Nanobody design against a polyketide cyclase

The target was a polyketide cyclase from Pseudomonadota. Its binding site combined a short stretch of alanines and glycines, a loop in which two prolines flanked a phenylalanine, and a helix that carried both hydrophobic and acidic side chains.

Target sequence: MLKTVNVSKTMPIPAETVWSAIAGIGGLERWFPVIAACRVQGDGVGALRVLTLAAGGEMTDRIELIDHDRRRFRYNRIESPFPVNRYLGTVDVAETVDGRTVVEWVVDIEAEAESRELLEFVRQAITDGVAGLERDLLDLAASISASEAL

Starting nanobody (VHH) sequence: EVQLVESGGGLVQPGGSLRLSCAASGVTSSFSIMGWFRQAPGKGREFVATHLRLGSFSRTNYADSVKGRFTISRDNAGNSVYLQMNSLRAEDTAVYYCLFSYYRPDGGRLLYLYWGQGTQVTVSS

Predicted complex (target, then binder):
Amino acid sequence: MLKTVNVSKTMPIPAETVWSAIAGIGGLERWFPVIAACRVQGDGVGALRVLTLAAGGEMTDRIELIDHDRRRFRYNRIESPFPVNRYLGTVDVAETVDGRTVVEWVVDIEAEAESRELLEFVRQAITDGVAGLERDLLDLAASISASEAL
Amino acid sequence: EVQLVESGGGLVQPGGSLRLSCAASGVTSSFSIMGWFRQAPGKGREFVATHLRLGSFSRTNYADSVKGRFTISRDNAGNSVYLQMNSLRAEDTAVYYCLFSYYRPDGGRLLYLYWGQGTQVTVSS
Repeated sequence: MLKTVNVSKTMPIPAETVWSAIAGIGGLERWFPVIAACRVQGDGVGALRVLTLAAGGEMTDRIELIDHDRRRFRYNRIESPFPVNRYLGTVDVAETVDGRTVVEWVVDIEAEAESRELLEFVRQAITDGVAGLERDLLDLAASISASEAL
Repeated sequence: EVQLVESGGGLVQPGGSLRLSCAASGVTSSFSIMGWFRQAPGKGREFVATHLRLGSFSRTNYADSVKGRFTISRDNAGNSVYLQMNSLRAEDTAVYYCLFSYYRPDGGRLLYLYWGQGTQVTVSS
């Protein structure tokens, strides 16, 4: 049975900065606590993103869409140590009316075995990852400002 | 606080066998991973094997270098994990670390990683 997990977060970072980080495909190990390493084979749509989990094992994503006009990114998790038959992630980056940025991260998932714990795990992993993305980008901005003040 | 106690390391000749054990205490979870990583001198810690538990579902994963030689198992209570290592080779020489990781839905932190102190495995003639 297909289920949908949706995580949304508003952050005080320009939309183009957030989108550039997402559209760059890699770097997830800086955002997601569950990810220890990220390696990208190829570029753009069709690239494979291999994720090494902190607790062991690997996941493989195939990039399905990078739409710079809509700021929409889509990936298909084609290999996973978790009990999933289908896993399709869609990330949308949009500017709010007050100049902030909303990141909406949606996962459509079909589990091999129905489990509320698996869905909650996925939701929390993405929540932590989006928070990590925000922190990563805010830390970079702070570092640049400190360097310029010297 | 989770505590891990490993045992079963030692010195063995090439082609020999060892069985590692790890017992976890301090937490119970229906969504957890137990497993083994290893670290050879001068190298980083590398994945060996894991046992995922998710309710009644379970799945094992192995590094390619140990598939067919090593078998991970976990007791029914889910608090102890074992690594049967057969057909040992010199390149299996390392400190083996037990890993326990669990999901805690109310903690604001997805994944807690706990490591044992390590047990030495030496494969030498």

Residues were numbered sequentially along each chain, with no antibody numbering scheme. Every structure, and every judgment that binding rose, fell or held, came from computation rather than measurement.

In the starting model, the binder's CDR2 lay against the target's Pro81–Pro83 loop, CDR1 reached between that loop and the helix, and CDR3 ran along the helix and over to the target's Ala54 and Ala55. The binder's framework residues Phe37 and Phe47 covered the target's Ala55 and Gly56. Each mutant was made from, and compared with, the best binder so far, called the baseline.

1. Gly55Ser+Phe57Val changed two CDR2 positions. The binder's Gly55 had no lasting contact with the target, while Phe57 rested on the target's Pro83. With these edits, the predicted association seemed to improve, and the mutant became the baseline. Ser55 also found no regular partner, and Val57 kept the contact with Pro83. The binder's Phe47, Thr50 and Arg59 gained contacts with the target's Gly57, Gly56 and Pro83, respectively. A smaller side chain at 57 may have let its neighbours settle closer, but neither edit could be credited alone.

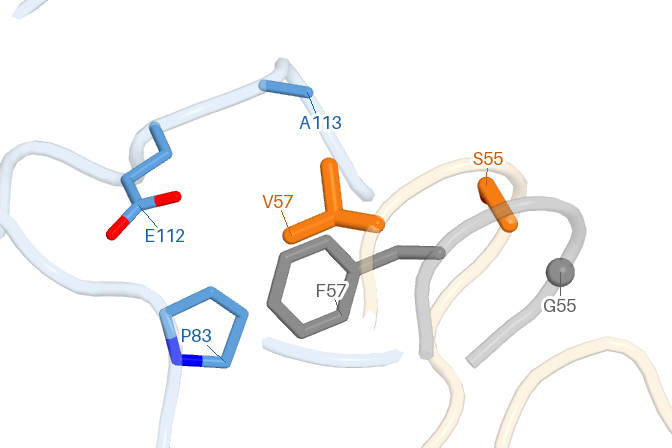
Phe57Val and Gly55Ser, with old side chains in gray, new ones in orange, and the target's Pro83, Glu112 and Ala113 in blue. Each close-up shows one of several predicted models, with close polar atoms joined by dashes; only those that persist from model to model count as bonds in the text.

2. Ser30Ala removed a CDR1 hydroxyl that hydrogen-bonded to the target's Glu117. In predicted binding, this mutant was probably indistinguishable from the baseline, so the serine stayed. Ala30 only grazed Glu117. The bond was probably worth little, as is common where water can replace a lost partner.

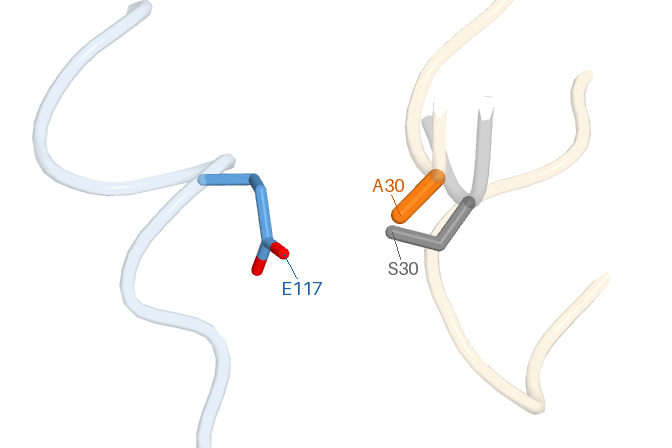
Ser30Ala beside the target's Glu117.

3. Phe31Val+Val57Ile altered CDR1 and CDR2. The ring of Phe31 had lain against the target's Phe82, Glu117 and Phe121, and Val57 against its Pro83. This form of the binder was predicted to grip the target less tightly and was set aside. Ile57 still met Pro83, but Val31 scarcely reached Phe121. New contacts from the binder's Tyr103 and Leu111 to the target's Val34 did not compensate. Losing a ring that bridged the target's loop and helix was the likelier cause, although the edits were not separated.

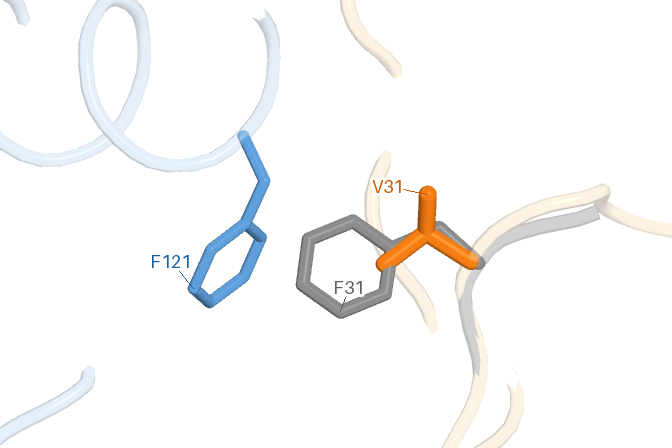
Phe31Val near the target's Phe121, with the old binder laid onto the new pose.

4. Arg59Leu replaced a CDR2 arginine that lay along the target's Pro81 and Pro83 and formed a salt bridge with its Glu112. Predicted affinity worsened sharply, and the baseline stood. The mutant could not be placed reliably on the target, so its contacts were unknown. Arginine probably suited this spot because its long aliphatic stem could cover the prolines while its charged tip paired with the glutamate. Leucine offered neither that reach nor the charge.

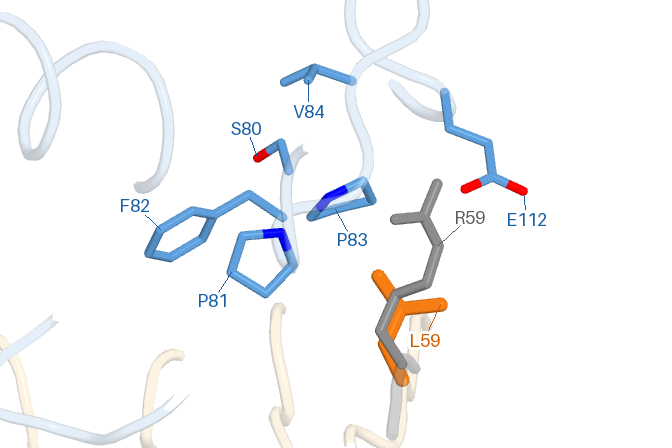
Arg59Leu with the target's Ser80–Val84 stretch and Glu112.

5. Leu113Arg put a positive charge in CDR3, where leucine had touched the target's Ala54 and Ala55. With this edit, the modelled association seemed to deteriorate greatly, and leucine was retained. No dependable arrangement of the complex emerged. The alanines offered no countercharge, so an arginine pressed against them would presumably have shed water for little return.

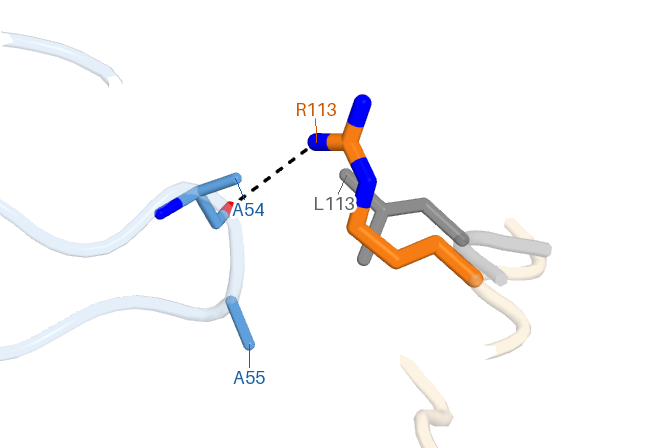
Leu113Arg beside the target's Ala54 and Ala55.

6. Leu54Asn made a CDR2 side chain polar where it had contacted the target's Pro83, Ser115 and Leu118. The prediction flagged this mutant as probably looser than the baseline, and it was dropped. Asn54 hydrogen-bonded to Ser115 and touched the target's Glu117, which also gained a hydrogen bond from the binder's Ser55. These polar contacts apparently did not repay the lost hydrophobic packing against Pro83 and Leu118.

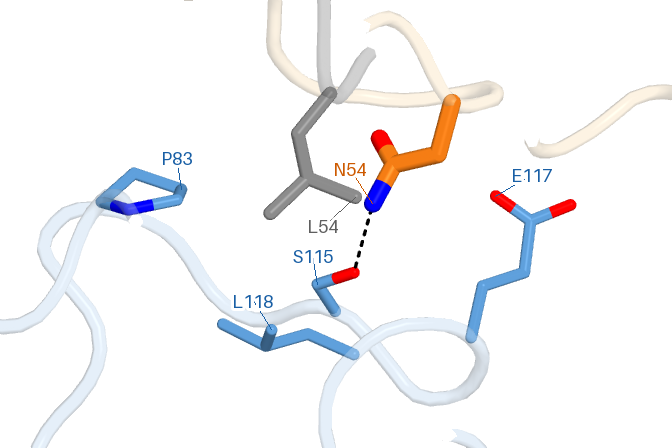
Leu54Asn among the target's Pro83, Ser115, Glu117 and Leu118.

7. Ser30Lys exchanged the serine bonded to the target's Glu117 for a long, positively charged residue. The Ser30Lys form was expected to grip the target about as tightly, and the baseline did not change. Lys30 merely brushed Glu117 and formed no salt bridge, while the binder's Thr50 lost contact with the target's Gly56. Together with the alanine result, this suggested that position 30 contributed little, even with an opposite charge nearby.

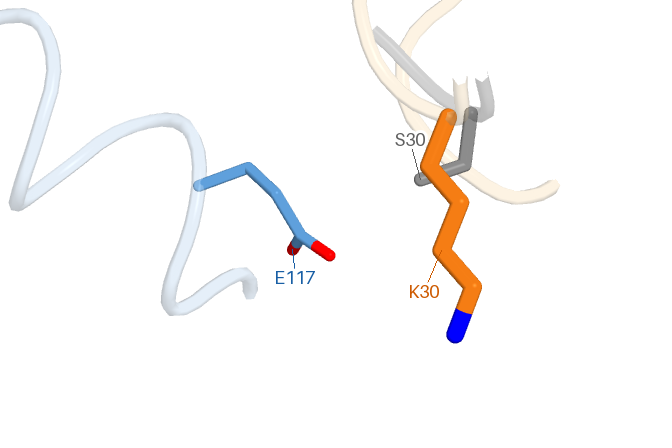
Ser30Lys beside the target's Glu117.

8. Val57Phe+Gly108Ser restored the original ring where valine met the target's Pro83, and replaced a CDR3 glycine that lightly touched the target's Gln124. Computed affinity worsened, so neither edit was kept. Phe57 contacted the target's Pro83 and Glu112, and Ser108 had no consistent partner. Contacts gained in the first mutant disappeared: the binder's Phe47 left the target's Gly57, and its Arg59 left Pro83. This fitted the idea that a ring at 57 crowded its neighbours, though the loss of glycine may also have mattered.

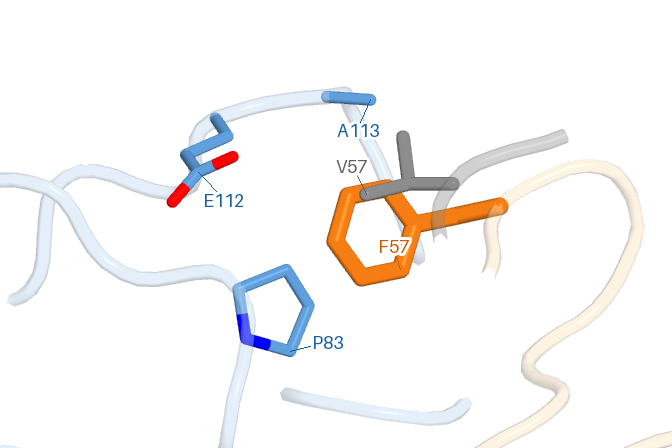
Val57Phe with the target's Pro83, Glu112 and Ala113.

9. Phe31Ala left a methyl group in place of the ring that met the target's Phe82, Glu117 and Phe121. With this edit, the predicted association seemed to deteriorate severely, and the mutant was discarded. Ala31 made only faint contact with Glu117, and the binder shifted on the target. Its Leu54 came away from the target's Ser115, and its Leu110 from the target's Val34 and Phe121. This single edit suggested that Phe31 was an anchor that also held the other loops in position.

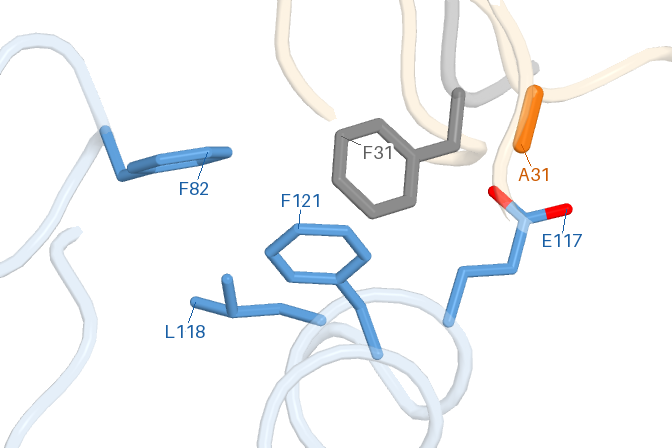
Phe31Ala with the target's Phe82, Glu117, Leu118 and Phe121.

10. Leu113Lys returned to the CDR3 leucine that rested on the target's Ala54 and Ala55. This mutant was flagged as probably far looser than the baseline in modelled binding, and it was not carried forward. As with arginine, its placement on the target was too uncertain to interpret. The likely reason was again a long, charged side chain facing a small nonpolar patch.

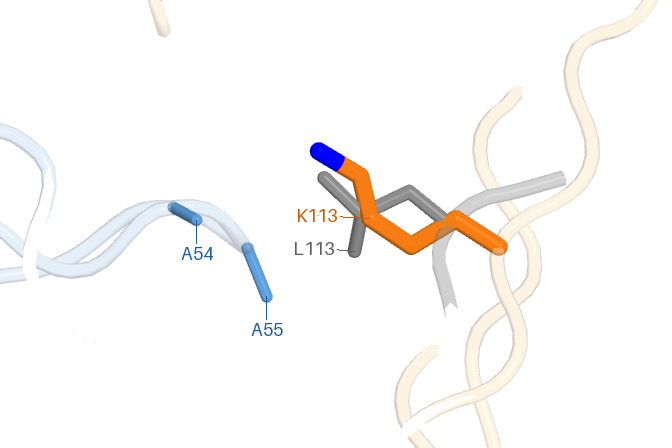
Leu113Lys beside the target's Ala54 and Ala55.

11. Arg109Pro changed a CDR3 residue that had no persistent contact with the target. The Arg109Pro form was predicted to grip the target much more tightly, and it became the baseline. Pro109 had no persistent contact either, and the only addition was between the binder's Leu111 and the target's Val34. The contacts did not explain so large a gain. Proline restricts the backbone, so it may have held CDR3 in a shape suited to the site.

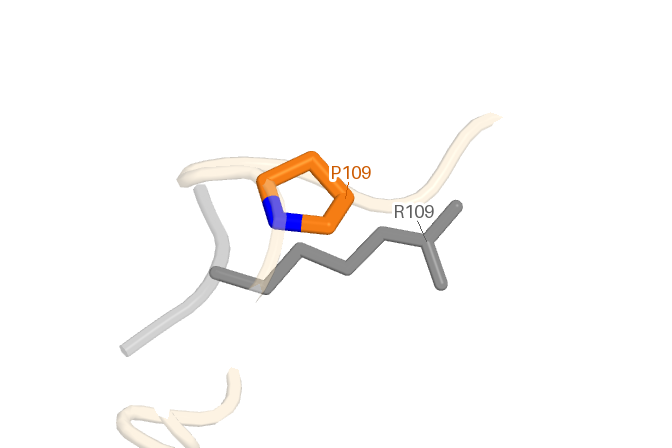
Arg109Pro, with the old binder laid onto the new pose and no target residue close enough to be drawn.

12. Leu110Val+Leu113Asp replaced two CDR3 leucines. Leu110 had touched the target's Val34, Phe121, Gln124 and Ala125, and Leu113 its Ala54 and Ala55. Predicted affinity worsened greatly, leaving the baseline as it was. Val110 retained only Phe121 and Gln124, while Asp113 made no stable contact. Given the arginine and lysine results, charge at 113 was the stronger suspect, although the valine's share remained unknown.

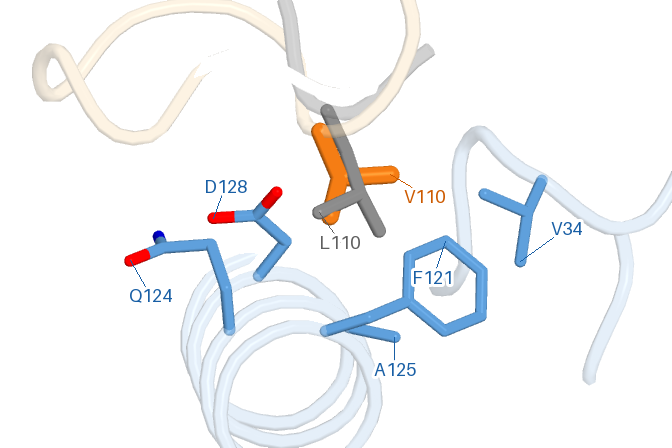
Leu110Val with the target's Val34, Phe121, Gln124, Ala125 and Asp128.

13. Leu54Trp enlarged the CDR2 side chain that, in this baseline, lay against the target's Pro83 and Leu118. With tryptophan, the computed association seemed to deteriorate sharply, and leucine stayed. Trp54 kept those partners, added the target's Ser115, Glu117 and Phe121, and hydrogen-bonded to Ser115. However, the binder's Phe31 lost its contacts with Glu117 and Leu118. The indole probably intruded on the space of that anchor, so wider contact at one position came with a poorer fit overall.

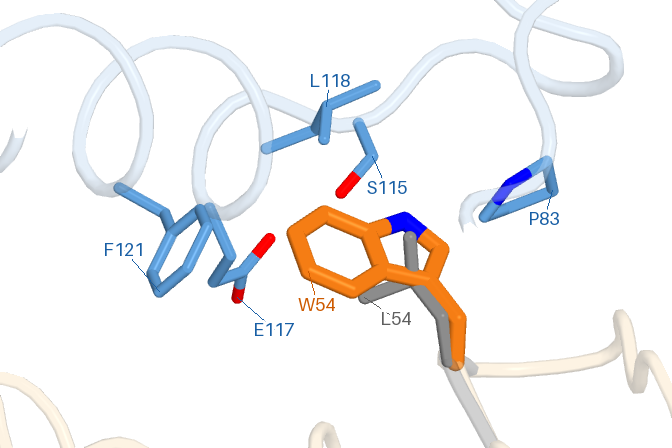
Leu54Trp among the target's Pro83, Ser115, Glu117, Leu118 and Phe121.

14. Arg59Leu+Tyr103Ser altered CDR2 and CDR3. Arg59 had contacted the target's Pro81 and Pro83, hydrogen-bonded to its Phe82 backbone and paired with its Glu112. Tyr103 had leaned on the target's Glu117 and Phe121. The prediction marked this mutant as probably much looser than the baseline, and both edits were dropped. It yielded no trustworthy bound structure. Arg59Leu alone had done the same in an earlier baseline, so the result said little about Tyr103.

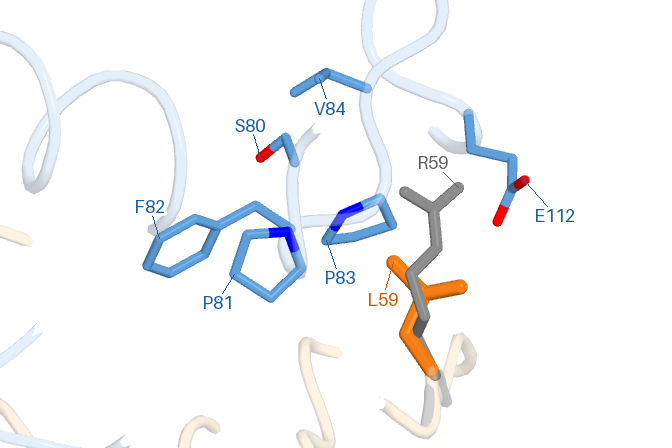
Arg59Leu near the target's Ser80–Val84 stretch and Glu112, with the mutant laid onto the earlier design's pose.

15. Leu110Ala shortened the CDR3 residue that contacted the target's Val34, Phe121, Gln124 and Ala125. This form was predicted to grip the target more tightly and became the baseline. Ala110 gave up Val34 but kept the helix contacts, and its backbone formed a hydrogen bond with the target's Asp128. The binder's Thr50 and Asn61 lost touch with the target's Gly56 and Pro81, respectively. The small side chain may have let the main chain approach the helix more closely than leucine or branched valine allowed.

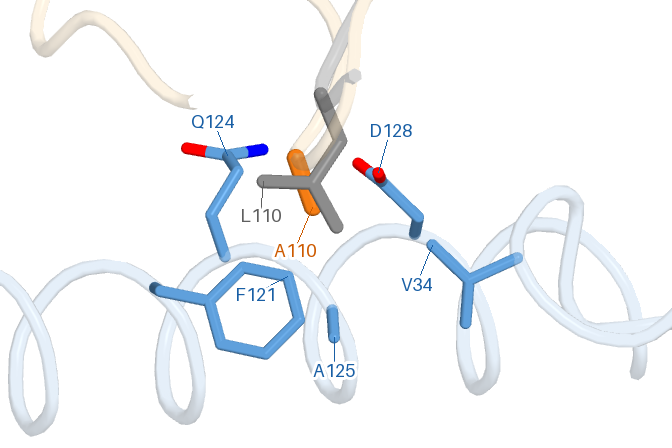
Leu110Ala with the target's Val34, Phe121, Gln124, Ala125 and Asp128.

16. Pro109Gly+Leu113Met changed CDR3 at a proline that now skimmed the target's Gln124 and Asp128, and at a leucine resting on its Ala54. Expected affinity worsened, and the baseline was retained. Met113 reached the target's Ala54 and Ala55, Gly109 only brushed the helix, and the binder's Tyr103 gained a hydrogen bond to the target's Glu120. The binder's Ala110, however, lost its packing against the target's Phe121, Gln124 and Ala125. A loop loosened by glycine was a plausible cause, though methionine was not tested alone.

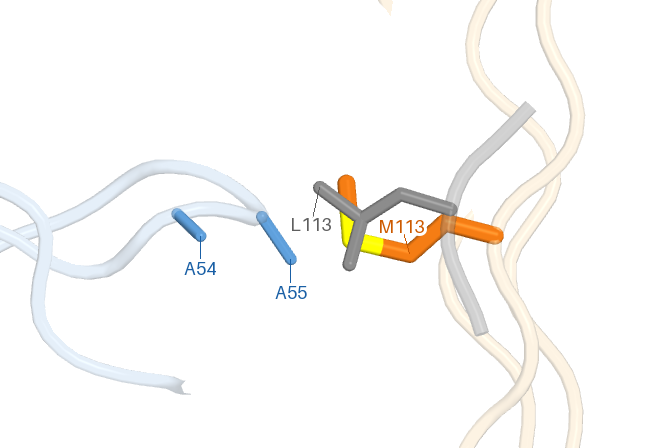
Leu113Met beside the target's Ala54 and Ala55.

The best design overall was mutant 15, which carried Gly55Ser+Phe57Val+Arg109Pro+Leu110Ala. It was predicted to bind far better than the starting nanobody, and its interface was modelled with confidence.

Final sequence: EVQLVESGGGLVQPGGSLRLSCAASGVTSSFSIMGWFRQAPGKGREFVATHLRLSSVSRTNYADSVKGRFTISRDNAGNSVYLQMNSLRAEDTAVYYCLFSYYRPDGGPALYLYWGQGTQVTVSS

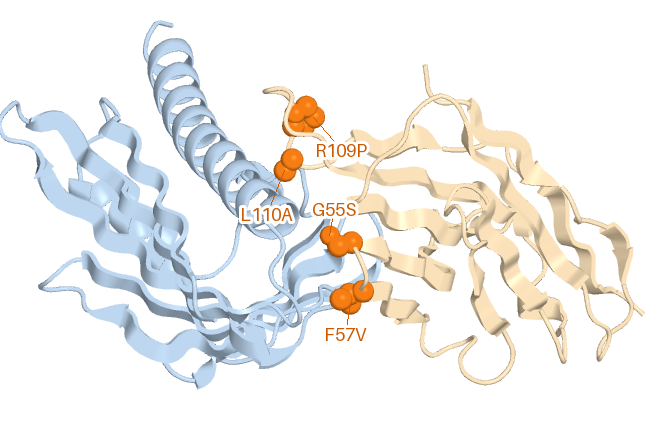
The whole final complex, with the target in pale blue, the binder in pale orange and the side chains that differ from the start as orange spheres.

Overall, the predictions favored an interface carried by binder positions 31, 54, 59 and 113. They favored an aromatic ring at 31 between the target's Phe82 and Phe121, and a medium-sized hydrophobic residue at 54 against the target's Pro83 and Leu118. Arginine suited 59, where it spanned the target's proline loop and reached Glu112, and nonpolar leucine suited 113 on the target's alanine patch.

Around these positions, the predictions favored a rigid proline at binder position 109 and a small alanine at 110. Valine at 57 was favored too, though it was never changed alone, and position 30 tolerated both replacements tried. They argued against shrinking the binder's Phe31, replacing Arg59 with leucine, making 54 polar or very bulky, and placing a charge at 113.